# Nanobody design review: (S)-ureidoglycine aminohydrolase cupin domain-containing protein

Target, a bacterial (S)-ureidoglycine aminohydrolase cupin domain-containing protein: MGAGLMEASRAGRPAELPSMPLPEEEILEGVPDARCLFTAESADEGASAGFWSCDVGRYEFYFGYDEFVYLVEGELTVTEGERTFEMRPGDTAHFPQGCTTIWHVTKKMTKYFVARAPYDEE

Starting nanobody, numbered sequentially rather than by an antibody scheme: QVQLQESGGGLVQAGDSLRLSCTTSGSRLRVYEAGWFRQAPGEEREFGASINFWGRARYADSVKGRFTISRDNAKNTVYLQMNSLKAEDTAVYYCAAEVVLIGSTEDGEVYWGQGTQVTVSS

Predicted structure:
Amino acid sequence: MGAGLMEASRAGRPAELPSMPLPEEEILEGVPDARCLFTAESADEGASAGFWSCDVGRYEFYFGYDEFVYLVEGELTVTEGERTFEMRPGDTAHFPQGCTTIWHVTKKMTKYFVARAPYDEE
Amino acid sequence: QVQLQESGGGLVQAGDSLRLSCTTSGSRLRVYEAGWFRQAPGEEREFGASINFWGRARYADSVKGRFTISRDNAKNTVYLQMNSLKAEDTAVYYCAAEVVLIGSTEDGEVYWGQGTQVTVSS
């Protein structure tokens, strides 16, 4: 049992993250090379944290969980319905569960994220 | 060591429902994408449905509207709810999951279950 033990990485963010290809039907422009590294999970395993990166391109992205984001590098816009906002390094964002978005990455990006599973009442 | 355990198959009549489950066991892992493939006698294994970490589902045309895939990341379990079953759905159903270890920079590996038989009589 590892409860109460912290985990940390002295490597910082890795130069290249593990591959996590986007389905072709969700790619709207370019050949975005999506990658993801999970770095931690909460004790109840309901939240996951990690880095996600993607090359230049445009793609559709659905959030089945709440996701909190800090943009580490890159430049991009995110569109939800008729709303579009820009992200640059240092910006934060929150994507509510159920959010369907269109991402337009104009400079290879990396985000740190925390994704939280829906709360189950019991 | 990573193992996939399928359950829920069986013999039913046309029009019936079945629910398949696939649990990925192992310590400190996450499933990037998981899904179900099926293979009828004398045919090649074909895609049925898949779901990614964020809950985005995809379906083969032959099952769209009748099958629903879902997942519970805290339990590392993927479900396939199969409604309005037809004789043509008779097959061995295989679970597949792309699994990564938390903290690992290695690409994910795909694991397959041993398959569960679904037989639909007319």

All structures and binding changes here were computed by a model, not measured.

## The target's E7 and F38–E41 strand

The first variant combined binder mutations R28Y and I102N. In CDR1, R28 had formed a salt bridge with target E7; in CDR3, I102 had lain along target F38–E41. The predicted interface became far weaker. No reliable pose emerged, so neither mutation could be singled out, and the start remained the running best.

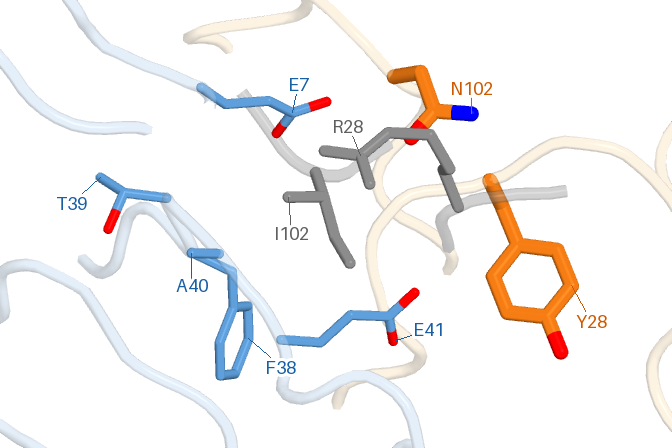
R28Y and I102N are overlaid on the earlier pose near target E7 and F38–E41, with old side chains gray, new ones orange and target residues blue. Here and below, any dashes link polar atoms that lie close in one sampled model; the text goes by what most predictions agree on, which may be fewer bonds.

R30D came with S104N. Binder R30 had touched target F38, paired with E41 and hydrogen-bonded to S48 and the E45 backbone, while binder S104 grazed target P18 and L37. The pair sharply lowered predicted binding. The model could not place this variant confidently; repulsion between aspartate and target E41 was a plausible cause.

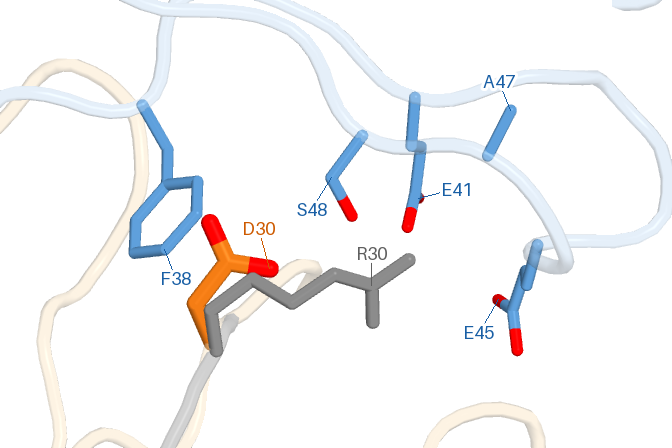
R30D is overlaid on the earlier pose near target F38, E41, E45 and S48.

## CDR2 and its neighboring loops

F53W enlarged a CDR2 residue that had rested against target F38, Y65 and A115. The computed verdict was unfavorable. Tryptophan reached target M20 and S48 and made a backbone hydrogen bond to Y65, but left A115, while binder R58 slipped off target P23. The larger ring may have shifted the loop.

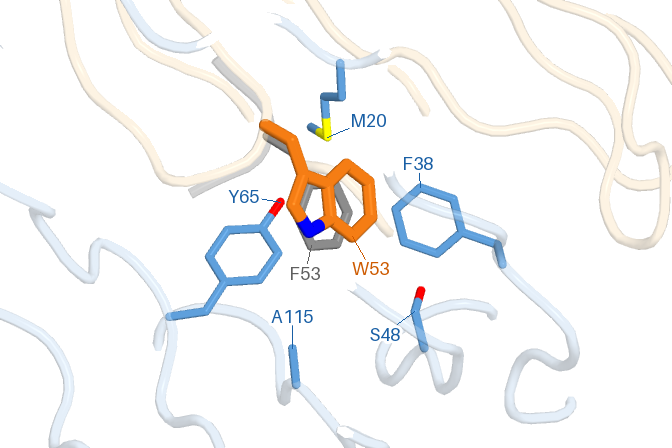
F53W is shown among target M20, F38, S48, Y65 and A115.

R58K was paired with S104R. In CDR2, R58 had packed against target P23 and E25, forming a salt bridge with the latter; binder S104 was peripheral. The modelled interface became neither stronger nor weaker. Lysine kept only the salt bridge and R104 still skimmed the target, suggesting that the lost packing mattered little. Neither was retained.

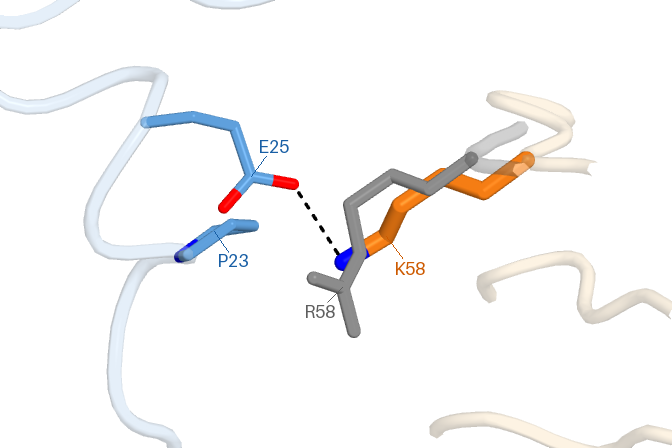
R58K is shown beside target P23 and E25.

R28A and I102F changed the binder's partners for target E7 and F38–E41, respectively. Together they greatly lowered predicted binding. With no dependable pose, a lost charge pair and crowding by phenylalanine both remained possible explanations.

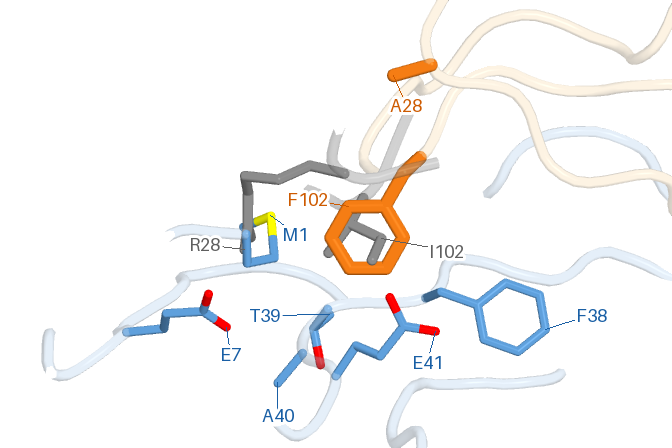
R28A and I102F are shown with target M1, E7 and F38–E41.

R30K shortened the CDR1 side chain that had reached target F38, E41, E45 and S48. The predicted verdict was favorable, making this the running best. Lysine kept these contacts except the bond to the E45 backbone. Its positive charge presumably suited E41, but the contacts did not explain its advantage over arginine.

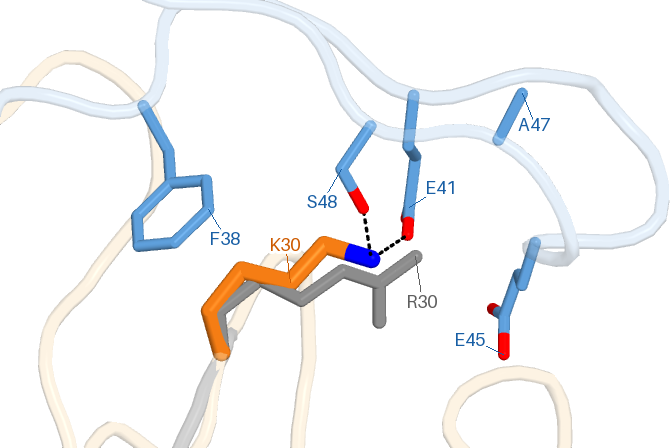
R30K is shown with target F38, E41, E45 and S48.

## The target's P18–E26 stretch and nearby strands

S104E put an acid where the binder's serine had brushed target P18 and L37. The predicted interface stayed about as strong, and the mutation was not kept. Glutamate was equally peripheral, probably explaining the tolerance. Elsewhere, binder A74 met target E45, and binder F53 lost a backbone hydrogen bond to target Y65.

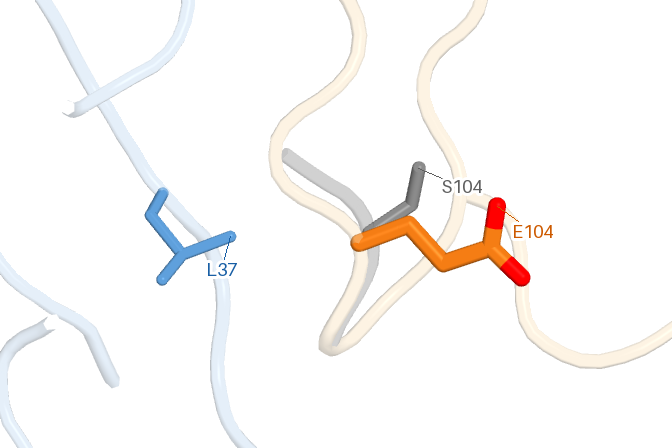
S104E is shown beside target L37.

R58H and E98Y came together. Binder R58 had paired with target E25, while E98 in CDR3 had no stable partner. The combination raised predicted binding and became the running best. H58 packed against target P23 and E25 and hydrogen-bonded to E26; Y98 reached target M20 and the S19 backbone. Binder Y32 left target F38 and moved its hydrogen bond from the C36 backbone to that of M20. Either mutation could have supplied the gain.

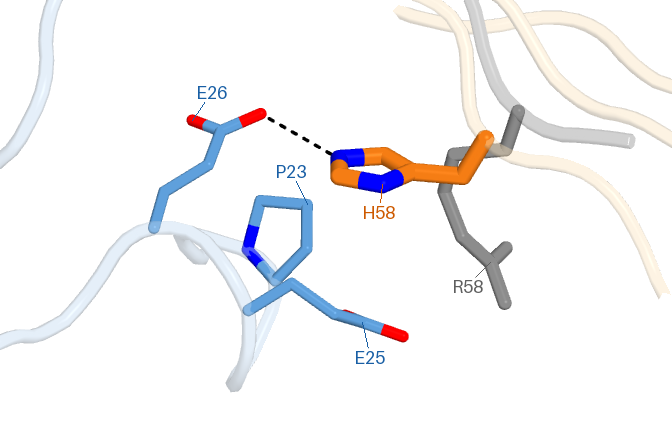
R58H is shown with target P23, E25 and E26.

I102R and S104R placed arginines in CDR3, where I102 had touched target F38, T39 and E41 and S104 had made only glancing contact. The computed verdict was strongly unfavorable. No trustworthy pose resulted. Since S104R had been tolerated alongside R58K, losing the compact hydrophobic I102 was the likelier cause.

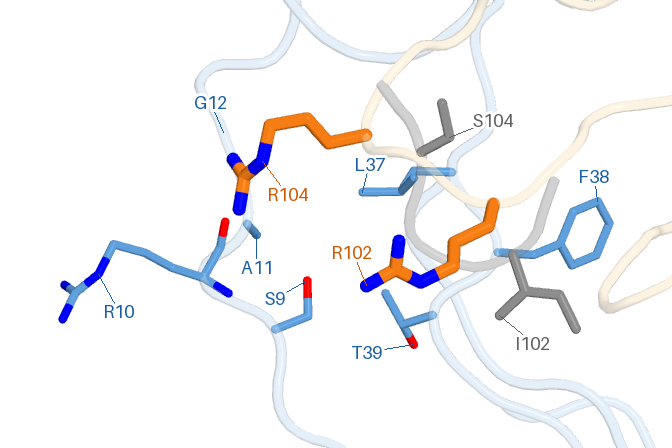
I102R and S104R are overlaid on the earlier pose near target S9–G12 and L37–T39.

K30R and Y98E restored two starting residues. Binder K30 had engaged target F38, E41 and S48, and binder Y98 had engaged target S19 and M20. The predicted interface became weaker. Arginine regained the target E45 backbone, but glutamate found no lasting contact, and binder Y32 lost its bond to target M20. H58 alone apparently could not sustain the earlier gains.

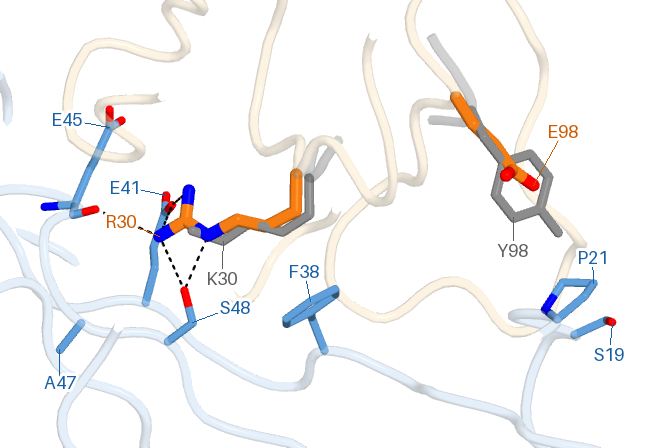
K30R and Y98E are shown with target S19, P21, F38, E41, E45 and S48.

## The target's F38–Y65 patch and the interface edges

F53W was next combined with S104Y. Binder F53 had contacted target F38, S48 and Y65, while binder S104 skimmed target P18 and L37. The pair greatly raised predicted binding and became the running best.

W53 added target A115 but lacked the backbone bond to Y65, and Y104 stayed marginal. Binder Y32 returned to target C36 and F38, while binder K30 and V100 lost some packing. Because F53W alone had fared worse, its fit may have depended on Y104 or on the K30, H58 and Y98 acquired since. Neither mutation could take sole credit.

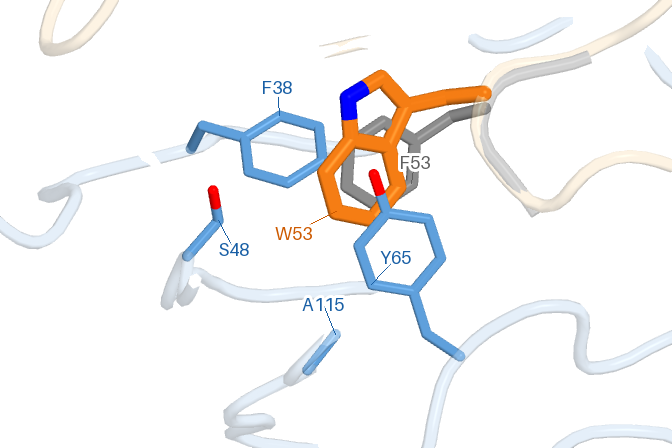
F53W is shown among target F38, S48, Y65 and A115.

R28Y and D107Q replaced the binder's salt-bridge partners for target E7 and R35; D107 had also hydrogen-bonded to the target S19 backbone. The predicted verdict was strongly unfavorable. Q107 kept that bond and packed against S19, but Y28 had no steady partner, and binder W54 and Y98 lost packing. Losing both charge pairs probably contributed.

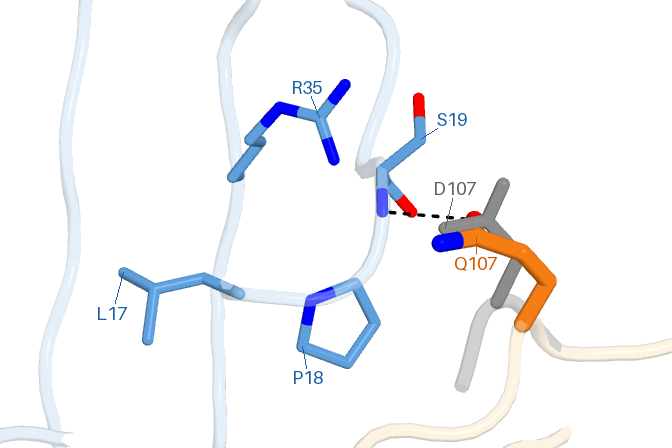
D107Q is shown with target L17–S19 and R35.

Another variant joined R28Y to T105N. Binder R28 had paired with target E7, and binder T105 had lightly touched target E16–P18 and L37. The modelled interface became far weaker. N105 gained a hydrogen bond to the target E16 backbone, while Y28 again sat unengaged and binder Y98 lost packing. The missing E7 salt bridge was the recurring suspect, although R28 was never mutated alone.

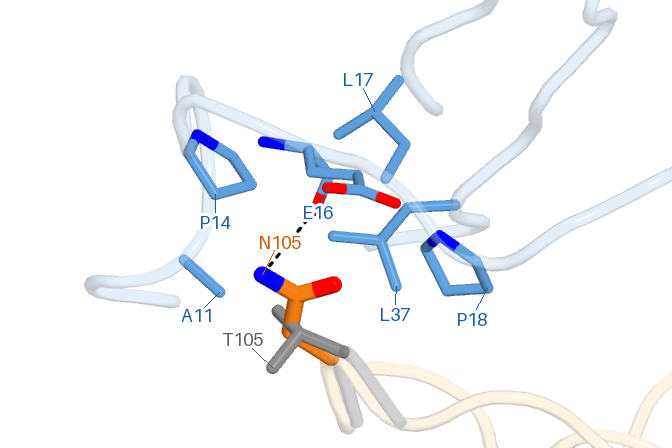
T105N is shown with target P14, E16–P18 and L37.

## The target backbone at S19, C36 and F38

Y32F accompanied I102L. Binder Y32 had packed against target M20, C36 and F38 and hydrogen-bonded to the C36 backbone; binder I102 had touched target F38, T39 and E41. The pair lowered predicted binding. F32 kept the packing without the bond, and L102 traded target E41 for A40. The missing hydroxyl or the altered branching could have been responsible.

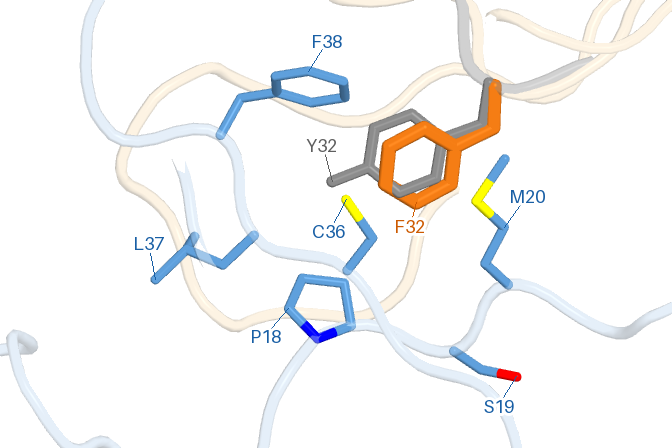
Y32F is shown between target P18–M20 and C36–F38.

Y32S alone replaced the binder ring that had spanned target M20, C36 and F38. The computed verdict was unfavorable. Serine touched only M20, and nearby packing rearranged. A hydroxyl apparently needed tyrosine's length to reach the target C36 backbone.

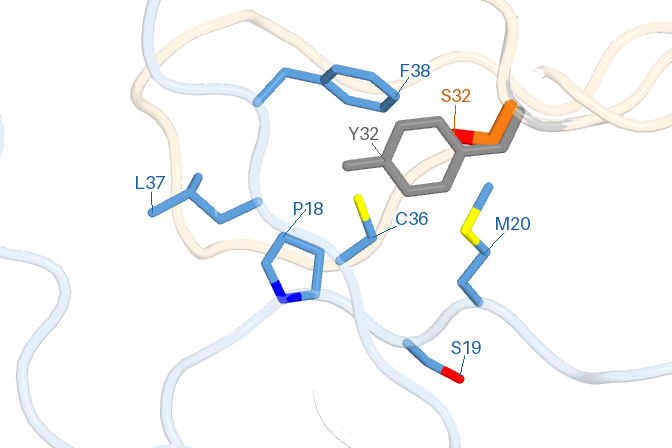
Y32S is shown between target P18–M20 and C36–F38.

Y98H changed the CDR3 residue that had leaned on target S19 and hydrogen-bonded to its backbone. The predicted interface became weaker. Histidine only grazed target S19 and P21, probably being too short to preserve the bond.

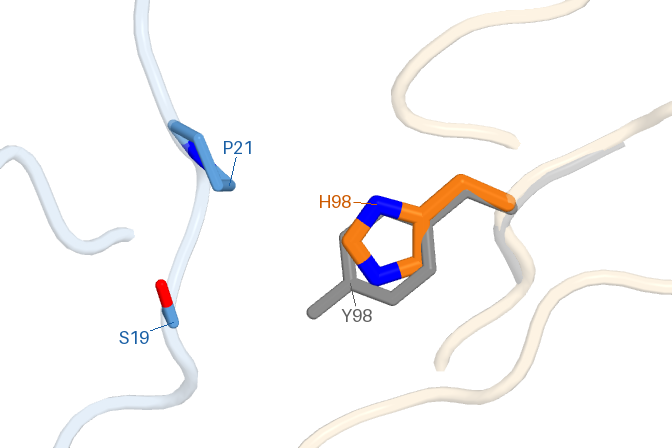
Y98H is shown beside target S19 and P21.

Y98S put serine in place of the same partner of target S19. It sharply lowered predicted binding. Serine made no stable contact, and binder D107 lost its salt bridge with target R35, suggesting that a ring at 98 also supported the surrounding loop.

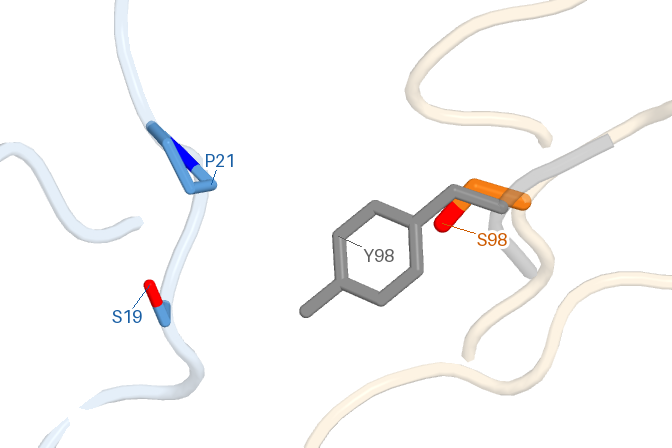
Y98S is shown beside target S19 and P21.

G103P altered the CDR3 glycine whose backbone had hydrogen-bonded to that of target F38. The predicted verdict was unfavorable. The bond vanished, and binder I102 came away from target F38, T39 and E41. Proline lacks an amide hydrogen and restricts the backbone, which likely disrupted pairing with this strand.

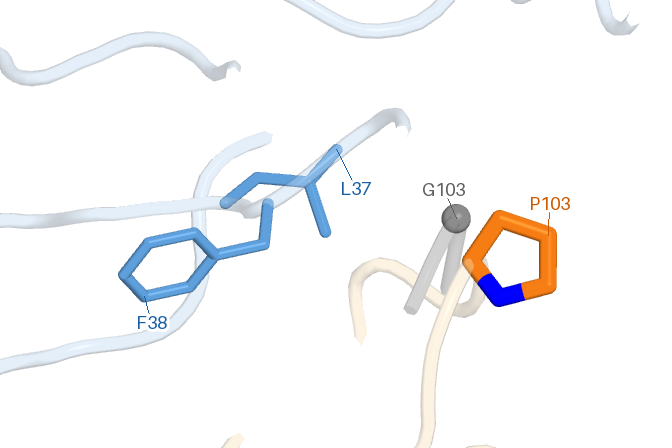
G103P is shown beside target L37 and F38.

## The whole interface

The overall best carried R30K, F53W, R58H, E98Y and S104Y. It had a confidently modelled interface and was predicted to bind far better than the start.

Final nanobody: QVQLQESGGGLVQAGDSLRLSCTTSGSRLKVYEAGWFRQAPGEEREFGASINWWGRAHYADSVKGRFTISRDNAKNTVYLQMNSLKAEDTAVYYCAAYVVLIGYTEDGEVYWGQGTQVTVSS

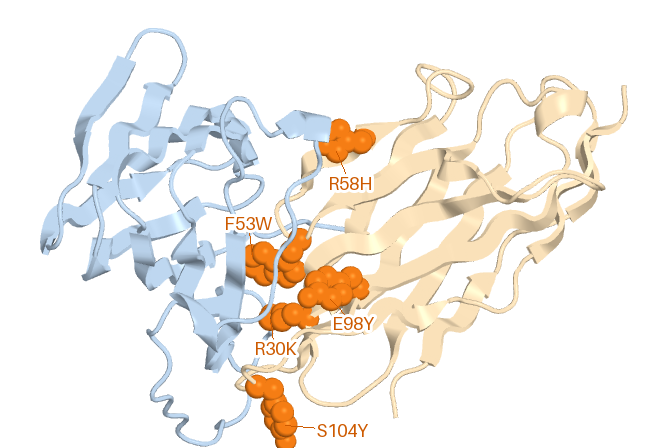
The final complex shows the target in pale blue and the binder in pale orange, with side chains that differ from the start as orange spheres.

The predictions favored an aromatic center around target F38, formed by binder Y32, W53 and W54. W53 was favored only alongside the other retained mutations. W54, never varied, lay among target M20, C36, F38, W52, F61 and F113 and hydrogen-bonded to G64 and E67. Binder positions 32 and 98 did best with tyrosines able to reach the target backbone, while I102 and G103 supplied hydrophobic packing and backbone pairing along the F38 strand.

Around that center, the favored design matched binder R28, K30 and the untested R56 with target E7, E41 and E60, and binder D107 with target R35. Binder H58 offered packing and a hydrogen bond at target P23, E25 and E26, and position 104 appeared tolerant of either charge.

The predictions argued against serine at binder position 32, shorter side chains at 98 and proline at 103. On the less certain evidence of paired mutations, they also disfavored removing the charge at 28 or 107, placing an acid at 30, and replacing I102.